# A nanobody against the helical face of ribosomal protein bS20

The surface covered by the binder lies in the C-terminal half of bS20, a small ribosomal subunit protein from a Magnetococcales bacterium. It is mostly helical, ends in a short loop, and mixes hydrophobic, small polar and charged side chains. The binder is a nanobody (VHH) of 126 residues.

Target sequence: MATHQQAKKRIRQTARITERNRAARSTMRSSIKALETAIEAGDKDKIGQTFTTAMANLHKAASKGLIKKETASRKISRLSARVKGLSA

Starting binder sequence: QVQLVESGGGLVQAGGSLRLSCAVSGRTSSGDIYGWFRQAPGKEREFVATIFGIADFTLYADSVKGRFTISRDTAKNMVFLQMNSLKIEDTALYYCAVRLYGTAGDPRKPKFYDYWGQGTQVTVSS

Predicted structure:
């Protein structure tokens, strides 16, 4: 049976983990949006940086279990195809 | 764990052409990102070109756009830099570099890349 202090510690730890996970998903979604915006604008310079960031965030999220690996793989494939269409 | 060996450098007259090769060995992925950088004596390492493994997307420094073409042969694990219309200011030691897939950063910065070759000298004479 957990003590009063141990229960308070677990509540604080759970809140920190929940916020970390929400922040990670938000960061992932923002990086994908930035890449999509760069693609729509045809801005090759921004595509370069936003692509590496989006791919890294998709990989990270999948490795942490925040999204399924299959979901990350499909998104990577679709984004890669869009970027490939803009390659000089 | 990854090795890069550049070749194809040499002496060439201004207006001429050279093709640099980078043989890549070791543990790599089709999604890896490759770059060419150059360094003239007394100057910092300068971005030249990058190619993304997954999309074959390319970026070039403004100073080489239209003259240089980066490409790759994934079957042979080779990366190339075709250099046309060479100028005296293109004289430098040229480095091939690779960034392992799955990491964030700016591919125009040397710090982005994990492994580097030893370089091949390109000298452009008037």
């Amino acid at each position: 049976m957990a003590t009063h202090q141990q229960a308070k510690k677990r509540i604080r730890q759970t809140a920190r983990i929940t916020e970390r996970n929400r922040a990670a998903r938000s960061t992932m979604r923002s990086s994908i949006k930035a890449l999509e915006t760069a693609i729509e604008a045809g801005d090759k310079d921004k595509i370069g940086q936003t692509f590496t960031t989006a791919m890294a965030n998709l990989h990270k999220a999948a490795s942490k279990g925040l999204i399924k690996k299959e979901t990350a793989s499909r998104k990577i494939s679709r984004l890669s195809a869009r970027v490939k269409g803009l390659s000089a | 764990q990854v090795q890069l060996v550049e070749s194809g450098g040499g002496l060439v007259q201004a207006g001429g052409s050279l093709r640099l090769s980078c043989a890549v060995s070791g543990r790599t992925s089709s999604g890896d990102i490759y770059g060419w950088f150059r360094q003239a004596p007394g100057k910092e390492r300068e971005f030249v070109a990058t190619i993304f493994g997954i999309a074959d997307f390319t970026l070039y420094a403004d100073s080489v756009k239209g003259r240089f073409t980066i490409s790759r042969d994934t079957a042979k694990n080779m990366v190339f830099l075709q250099m046309n219309s060479l100028k005296i200011e293109d004289t430098a030691l040229y480095y091939c570099a690779v960034r392992l897939y799955g990491t964030a950063g700016d591919p125009r910065k040397p710090k982005f890349y994990d492994y580097w070759g030893q370089g091949t000298q390109v000298t452009v004479s008037s």

Numbering runs sequentially along each chain and follows no antibody scheme. Changes are always in the binder, and each trial is built on the running best and compared with it. Every structure and outcome here is a computed prediction, and none has been measured.

## CDR3 and CDR2 on the helical face

Trial 1 makes A104G in CDR3. The predicted verdict is an impaired binder. Glycine removes a methyl group and frees the backbone, but neither the starting design nor this variant has a reliable placement on the target, so contacts cannot explain the drop.

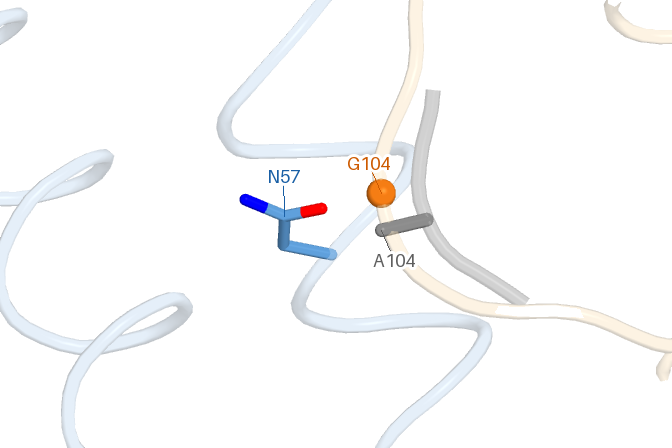
A104G near target N57, with the old binder laid onto the new pose, the old side chain in gray, the new one in orange and target residues in blue. These views use one predicted model apiece and draw its polar contacts as dashes; the text goes by what most predictions agree on, which may be fewer bonds.

Trial 2 makes T103M/D106T/R108L, also in CDR3. Predicted affinity stands below that of the running best. The changes remove two charges and make the loop more hydrophobic. The binding position is still uncertain, so we learn little about any individual residue.

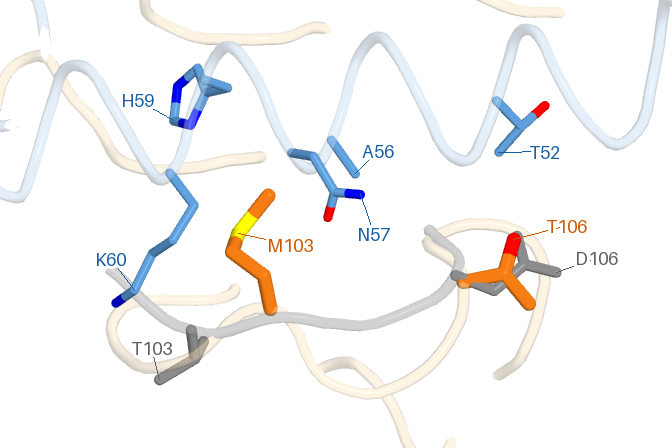
T103M and D106T near target T52, A56, N57, H59 and K60, with the old binder laid onto the new pose.

Trial 3 makes F52I in CDR2. With this change, the running best is predicted to be far outperformed as a binder. A well-defined complex appears, in which binder I52 rests against target G48 and F51. A glycine in a helix leaves a shallow hollow, which plausibly suits a compact, branched side chain better than an aromatic ring. This single change carries the whole gain, and the variant becomes the running best.

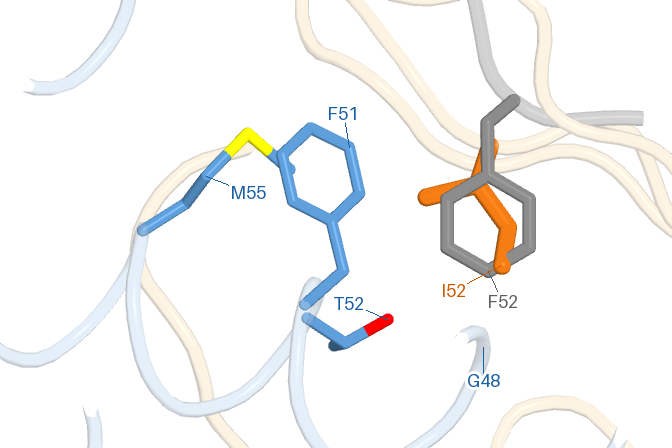
F52I with target G48, F51, T52 and M55.

Trial 4 makes I54L/A104G/R108K. The binder is now predicted to bind more tightly. In CDR2, I54 lay against target S80, whereas L54 reaches the hydrophobic pair of target F51 and M55. In CDR3, A104 leaned on target T53, and G104 only grazes target T52, T53 and A56. Binder K108 keeps the arginine's salt bridge to target D45 and also nestles against that residue.

Elsewhere, binder I52 gains contact with target T52, and the backbone of binder G105 forms a hydrogen bond to it. Perhaps the smaller residue at 104 lets the loop settle closer, but we cannot divide the credit. A104G was unfavorable alone in trial 1, so either its effect depends on context or its partners outweigh it. All three changes are carried forward.

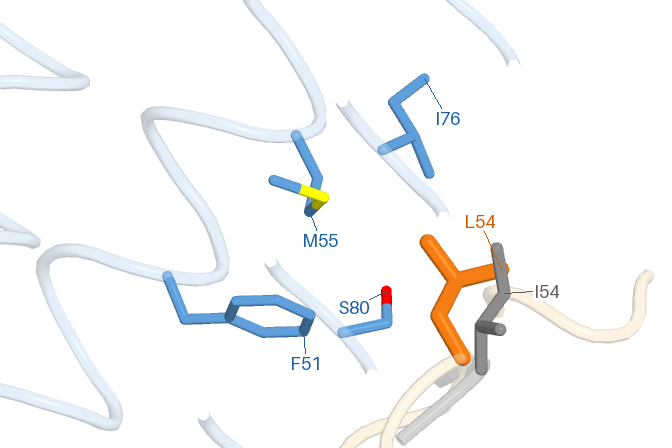
I54L with target F51, M55, I76 and S80.

Trial 5 makes L54P/D56E/G105A. Binding is predicted to be poorer. Binder P54 keeps target F51 but loses M55, while E56, like D56, merely skims target S87. Binder A105 lacks the glycine's backbone hydrogen bond to target T52 and only brushes target Q49 and T53. Binder I52, D106 and P107 also lose target T52, Q49 and G48, respectively. The added methyl group may push CDR3 off the helix, though the proline could also contribute.

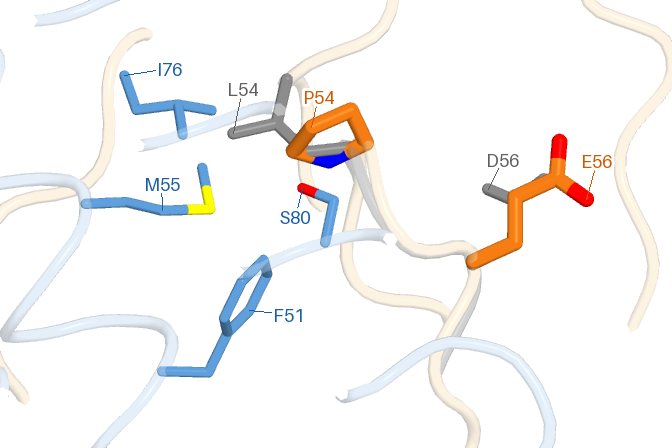
L54P and D56E with target F51, M55, I76 and S80.

## The patch around target M55 and H59

Trial 6 makes Y101F in CDR3. The binder is predicted to hold the target about as tightly as the running best does. Either ring lies against target M55 and H59, so the tyrosine hydroxyl appears to add little. The running best keeps Y101.

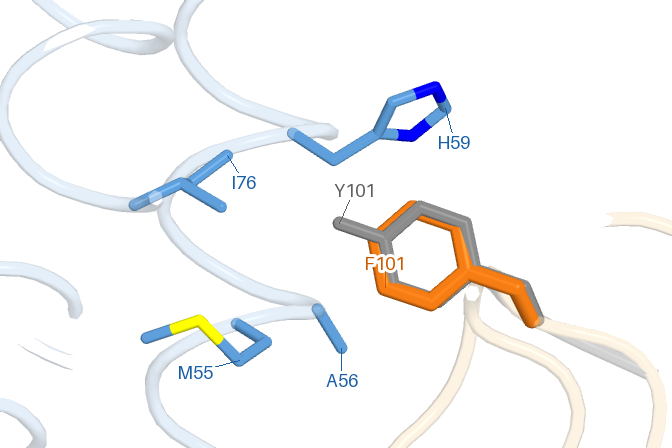
Y101F with target M55, A56, H59 and I76.

Trial 7 makes I33S/R99M/Y101P. The predicted verdict is an improved binder. In CDR1, I33 sat against target T52, while S33 just grazes target M55. In CDR3, R99 had no stable partner, and M99 now takes up contact with target T52. Binder P101 gives up the ring's contact with target M55, keeps H59, and makes a backbone-to-backbone hydrogen bond with target A56.

The neighbors adjust too. Binder G105 adds a backbone hydrogen bond to target T53, and P107 meets target T52. Meanwhile, binder L54 leaves target F51 and M55, and F112 leaves target T52. A reasonable reading is that proline stiffens CDR3 in a shape that fits the helix, while methionine covers the threonine's methyl group. No change is isolated, and all three enter the running best.

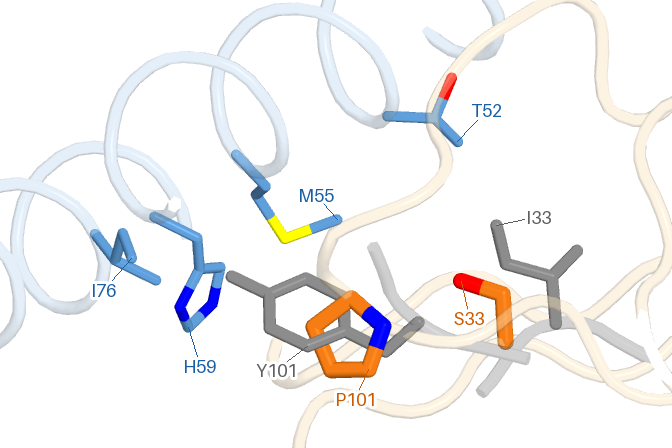
Y101P and I33S with target T52, M55, H59 and I76.

## The CDR2 and CDR3 contact surfaces

Trial 8 makes F57I in CDR2. Predicted affinity falls below that of the running best. Binder F57 spans target K44, I47, G48, V83, L86 and S87, bridging two helices and the terminal loop. Isoleucine retains only target K44, I47 and V83. Binder A55 also loses target S80 and K84, and P101 loses target H59; a new backbone hydrogen bond from binder T58 to target K44 evidently does not compensate. The substitution that helped at position 52 hurts here, probably because this broad patch needs a broad side chain.

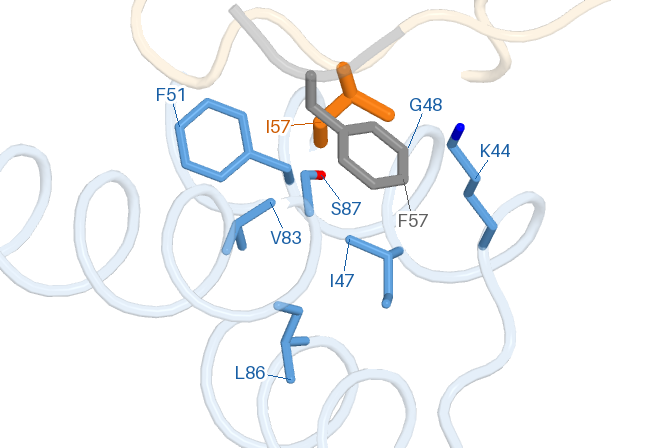
F57I with target K44, I47, G48, F51, V83, L86 and S87.

Trial 9 makes P101F/G104A/K109Y in CDR3. The running best is predicted to remain by far the better binder. Before the changes, P101 engaged target A56 and H59, G104 lay lightly along the helix, and K109 had no lasting partner. Afterward, the binder cannot be placed with confidence. Both F101 and A104 occurred in earlier well-defined complexes, so neither is forbidden in itself. They may not suit the present loop shape, or Y109 may be responsible.

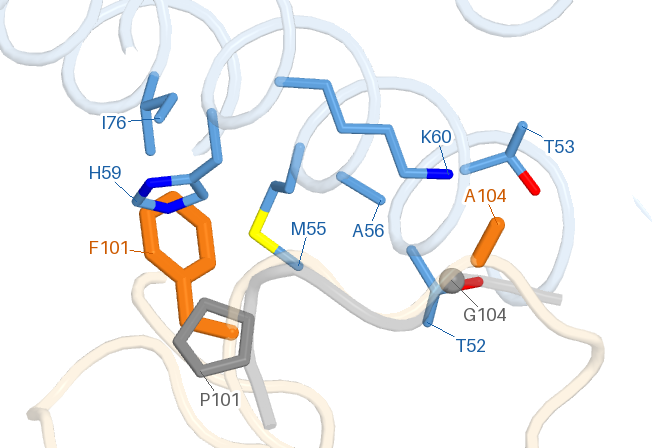
P101F and G104A near target T52, T53, M55, A56 and H59, with the variant laid onto the earlier design's pose.

Trial 10 makes L59M/G104L/G105E. This variant is predicted to bind much more loosely. In CDR2, L59 lay against target K44 and D45, and M59 shifts to D45 and G48. Binder L104 presses on target A56, where glycine made only glancing contact. Binder E105 keeps the backbone hydrogen bond to target T52 but loses the one to T53. Binder A55 also loses target K84, and P107 loses target G48. Replacing both glycines may crowd a turn that runs close to the helix, though L59M could share the blame.

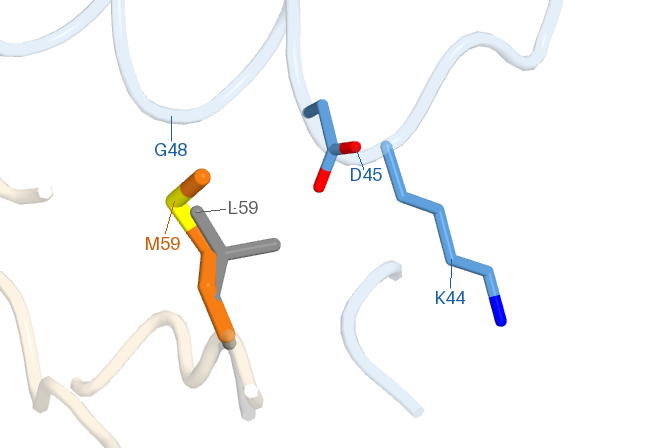
L59M with target K44, D45 and G48.

Trial 11 makes I52V in CDR2. Predicted binding is comparable. Valine, one carbon shorter, keeps target F51 but loses G48 and T52. Taken with trial 3, this suggests that avoiding a bulky ring matters more than filling the hollow completely. The running best keeps I52.

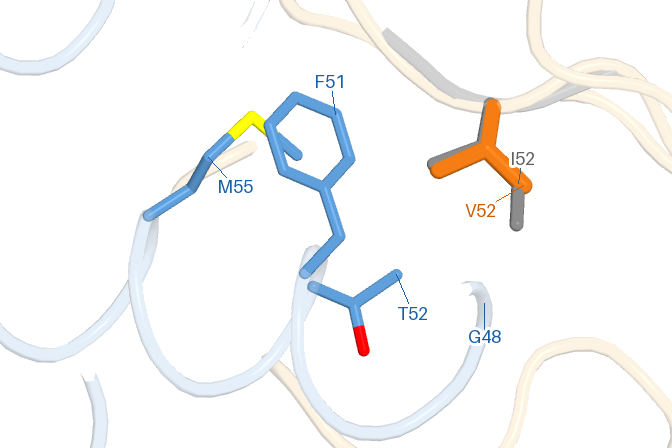
I52V with target G48, F51, T52 and M55.

Trial 12 makes A55F/G102Y/P107H. The binder is predicted to hold the target far more loosely than the running best does. In CDR2, A55 was tucked among target F51, S80, V83 and K84. In CDR3, G102 skimmed target A56, H59 and K60, while P107 rested on target G48, Q49 and T52. With aromatic rings at all three sites, no dependable complex emerges. Crowding is a likely cause, but we cannot say at which site.

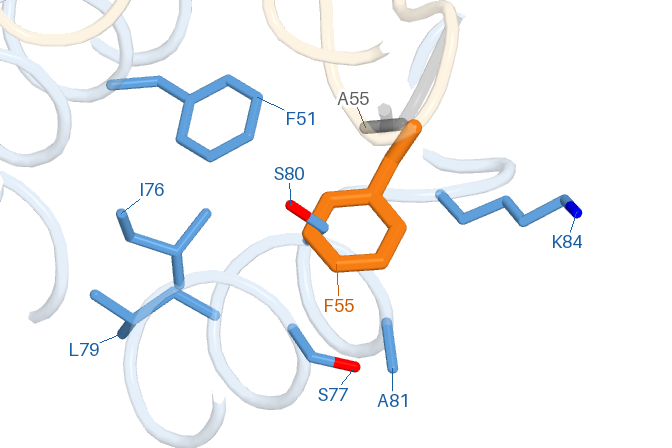
A55F near target F51, I76, S80 and K84, with the variant laid onto the earlier design's pose.

Trial 13 makes L54K/F57I/G102Y. The predicted verdict is a severely impaired binder. Binder L54 had only slight contact with target I76 and S80, F57 covered its broad patch, and G102 lay close to the helix. The variant has no trustworthy binding position. F57I alone cost less in trial 8, so the other changes probably add to the damage. Lysine brings positive charge toward an already basic protein, and G102Y recurs from trial 12, but neither is tested alone.

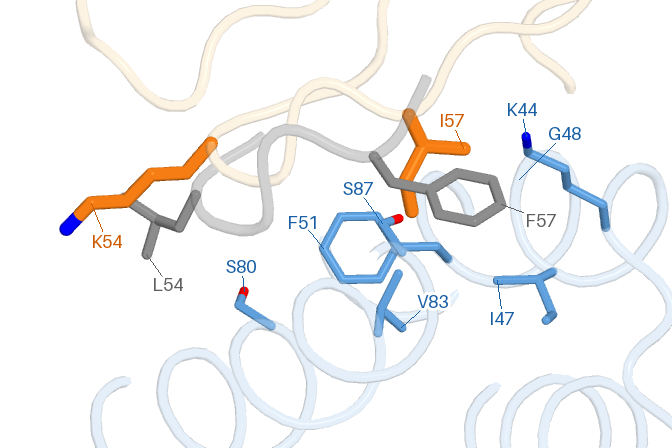
F57I and L54K with target K44, I47, G48, F51, S80, V83 and S87.

## Around target T52 and S87

Trial 14 makes M99Y in CDR3. Predicted affinity stands below that of the running best. Tyrosine keeps the methionine's contact with target T52 and adds a hydrogen bond to it. However, binder I52 loses that threonine, and binder G105 loses its backbone hydrogen bonds to target T52 and T53. The rigid ring seems to displace its neighbors, so a new hydrogen bond can come at a net cost.

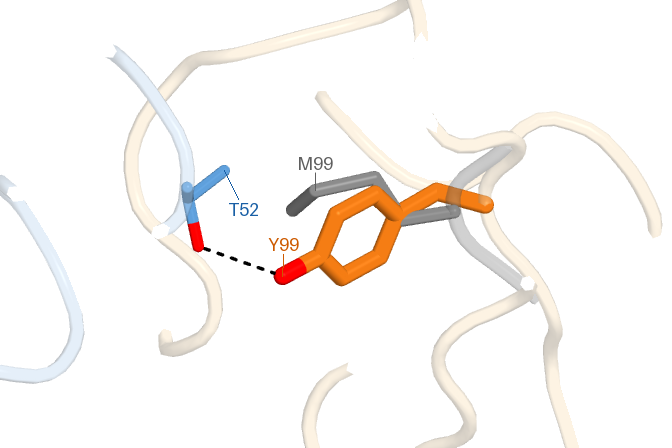
M99Y with target T52.

Trial 15 makes T58M in CDR2. The variant is predicted to match the running best as a binder. Both residues form a hydrogen bond to target S87 through their backbone, which probably explains why the side chain matters little. T58 stays.

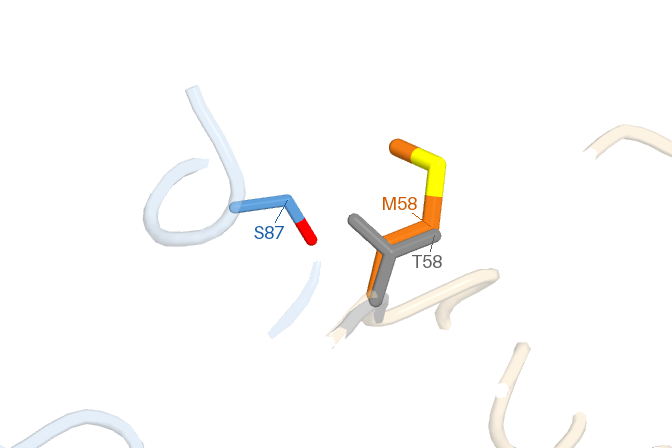
T58M with target S87.

Trial 16 makes S33T in CDR1. The binder is predicted to bind much as before. Serine brushes target M55 and threonine brushes target T52, so neither appears to bear much load. S33 stays.

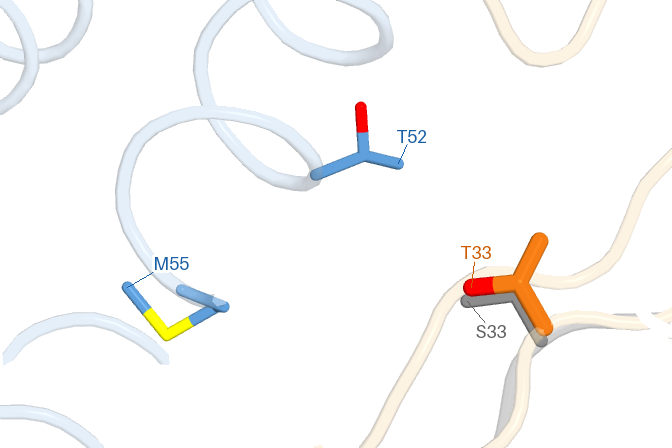
S33T with target T52 and M55.

## The assembled interface

The overall best is the design from trial 7, which carries I33S/F52I/I54L/R99M/Y101P/A104G/R108K. It is predicted to bind far better than the starting design, and its interface is modelled with confidence.

Final binder sequence: QVQLVESGGGLVQAGGSLRLSCAVSGRTSSGDSYGWFRQAPGKEREFVATIIGLADFTLYADSVKGRFTISRDTAKNMVFLQMNSLKIEDTALYYCAVMLPGTGGDPKKPKFYDYWGQGTQVTVSS

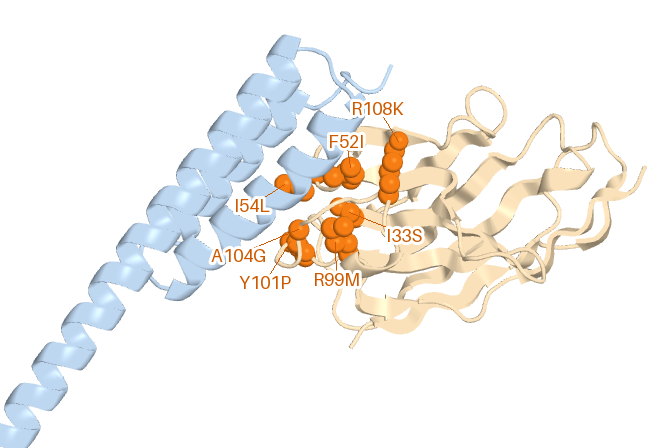
The whole final complex, with the target in pale blue, the binder in pale orange and the side chains that differ from the start as orange spheres.

In CDR2, the predictions favor hydrophobic side chains sized to their sites. Binder position 52 wants a compact, branched residue, isoleucine or valine, against target F51. Position 57 prefers phenylalanine to isoleucine across the patch from target K44 and I47 to V83 and L86. Binder A55 fits snugly beside target F51 and V83, L59 covers target K44 and D45, and position 58 contributes through its backbone.

In CDR3, they favor a loop that lies close along the helix, although most of this evidence comes from combined changes. Binder M99 and P107 meet target T52, P101 engages target A56 and H59, and D106 rests on target Q49. Glycines at 102, 104 and 105 keep the loop slim, with the G105 backbone bonding to target T52 and T53. A positive side chain at 108 pairs with target D45.

The single changes argue against phenylalanine at binder position 52, isoleucine at 57 and tyrosine at 99. The combined changes suggest avoiding added bulk at 55, 107 and the CDR3 glycines. Above all, the predictions favor shapes that preserve the close fit of both loops over an extra contact that disturbs it.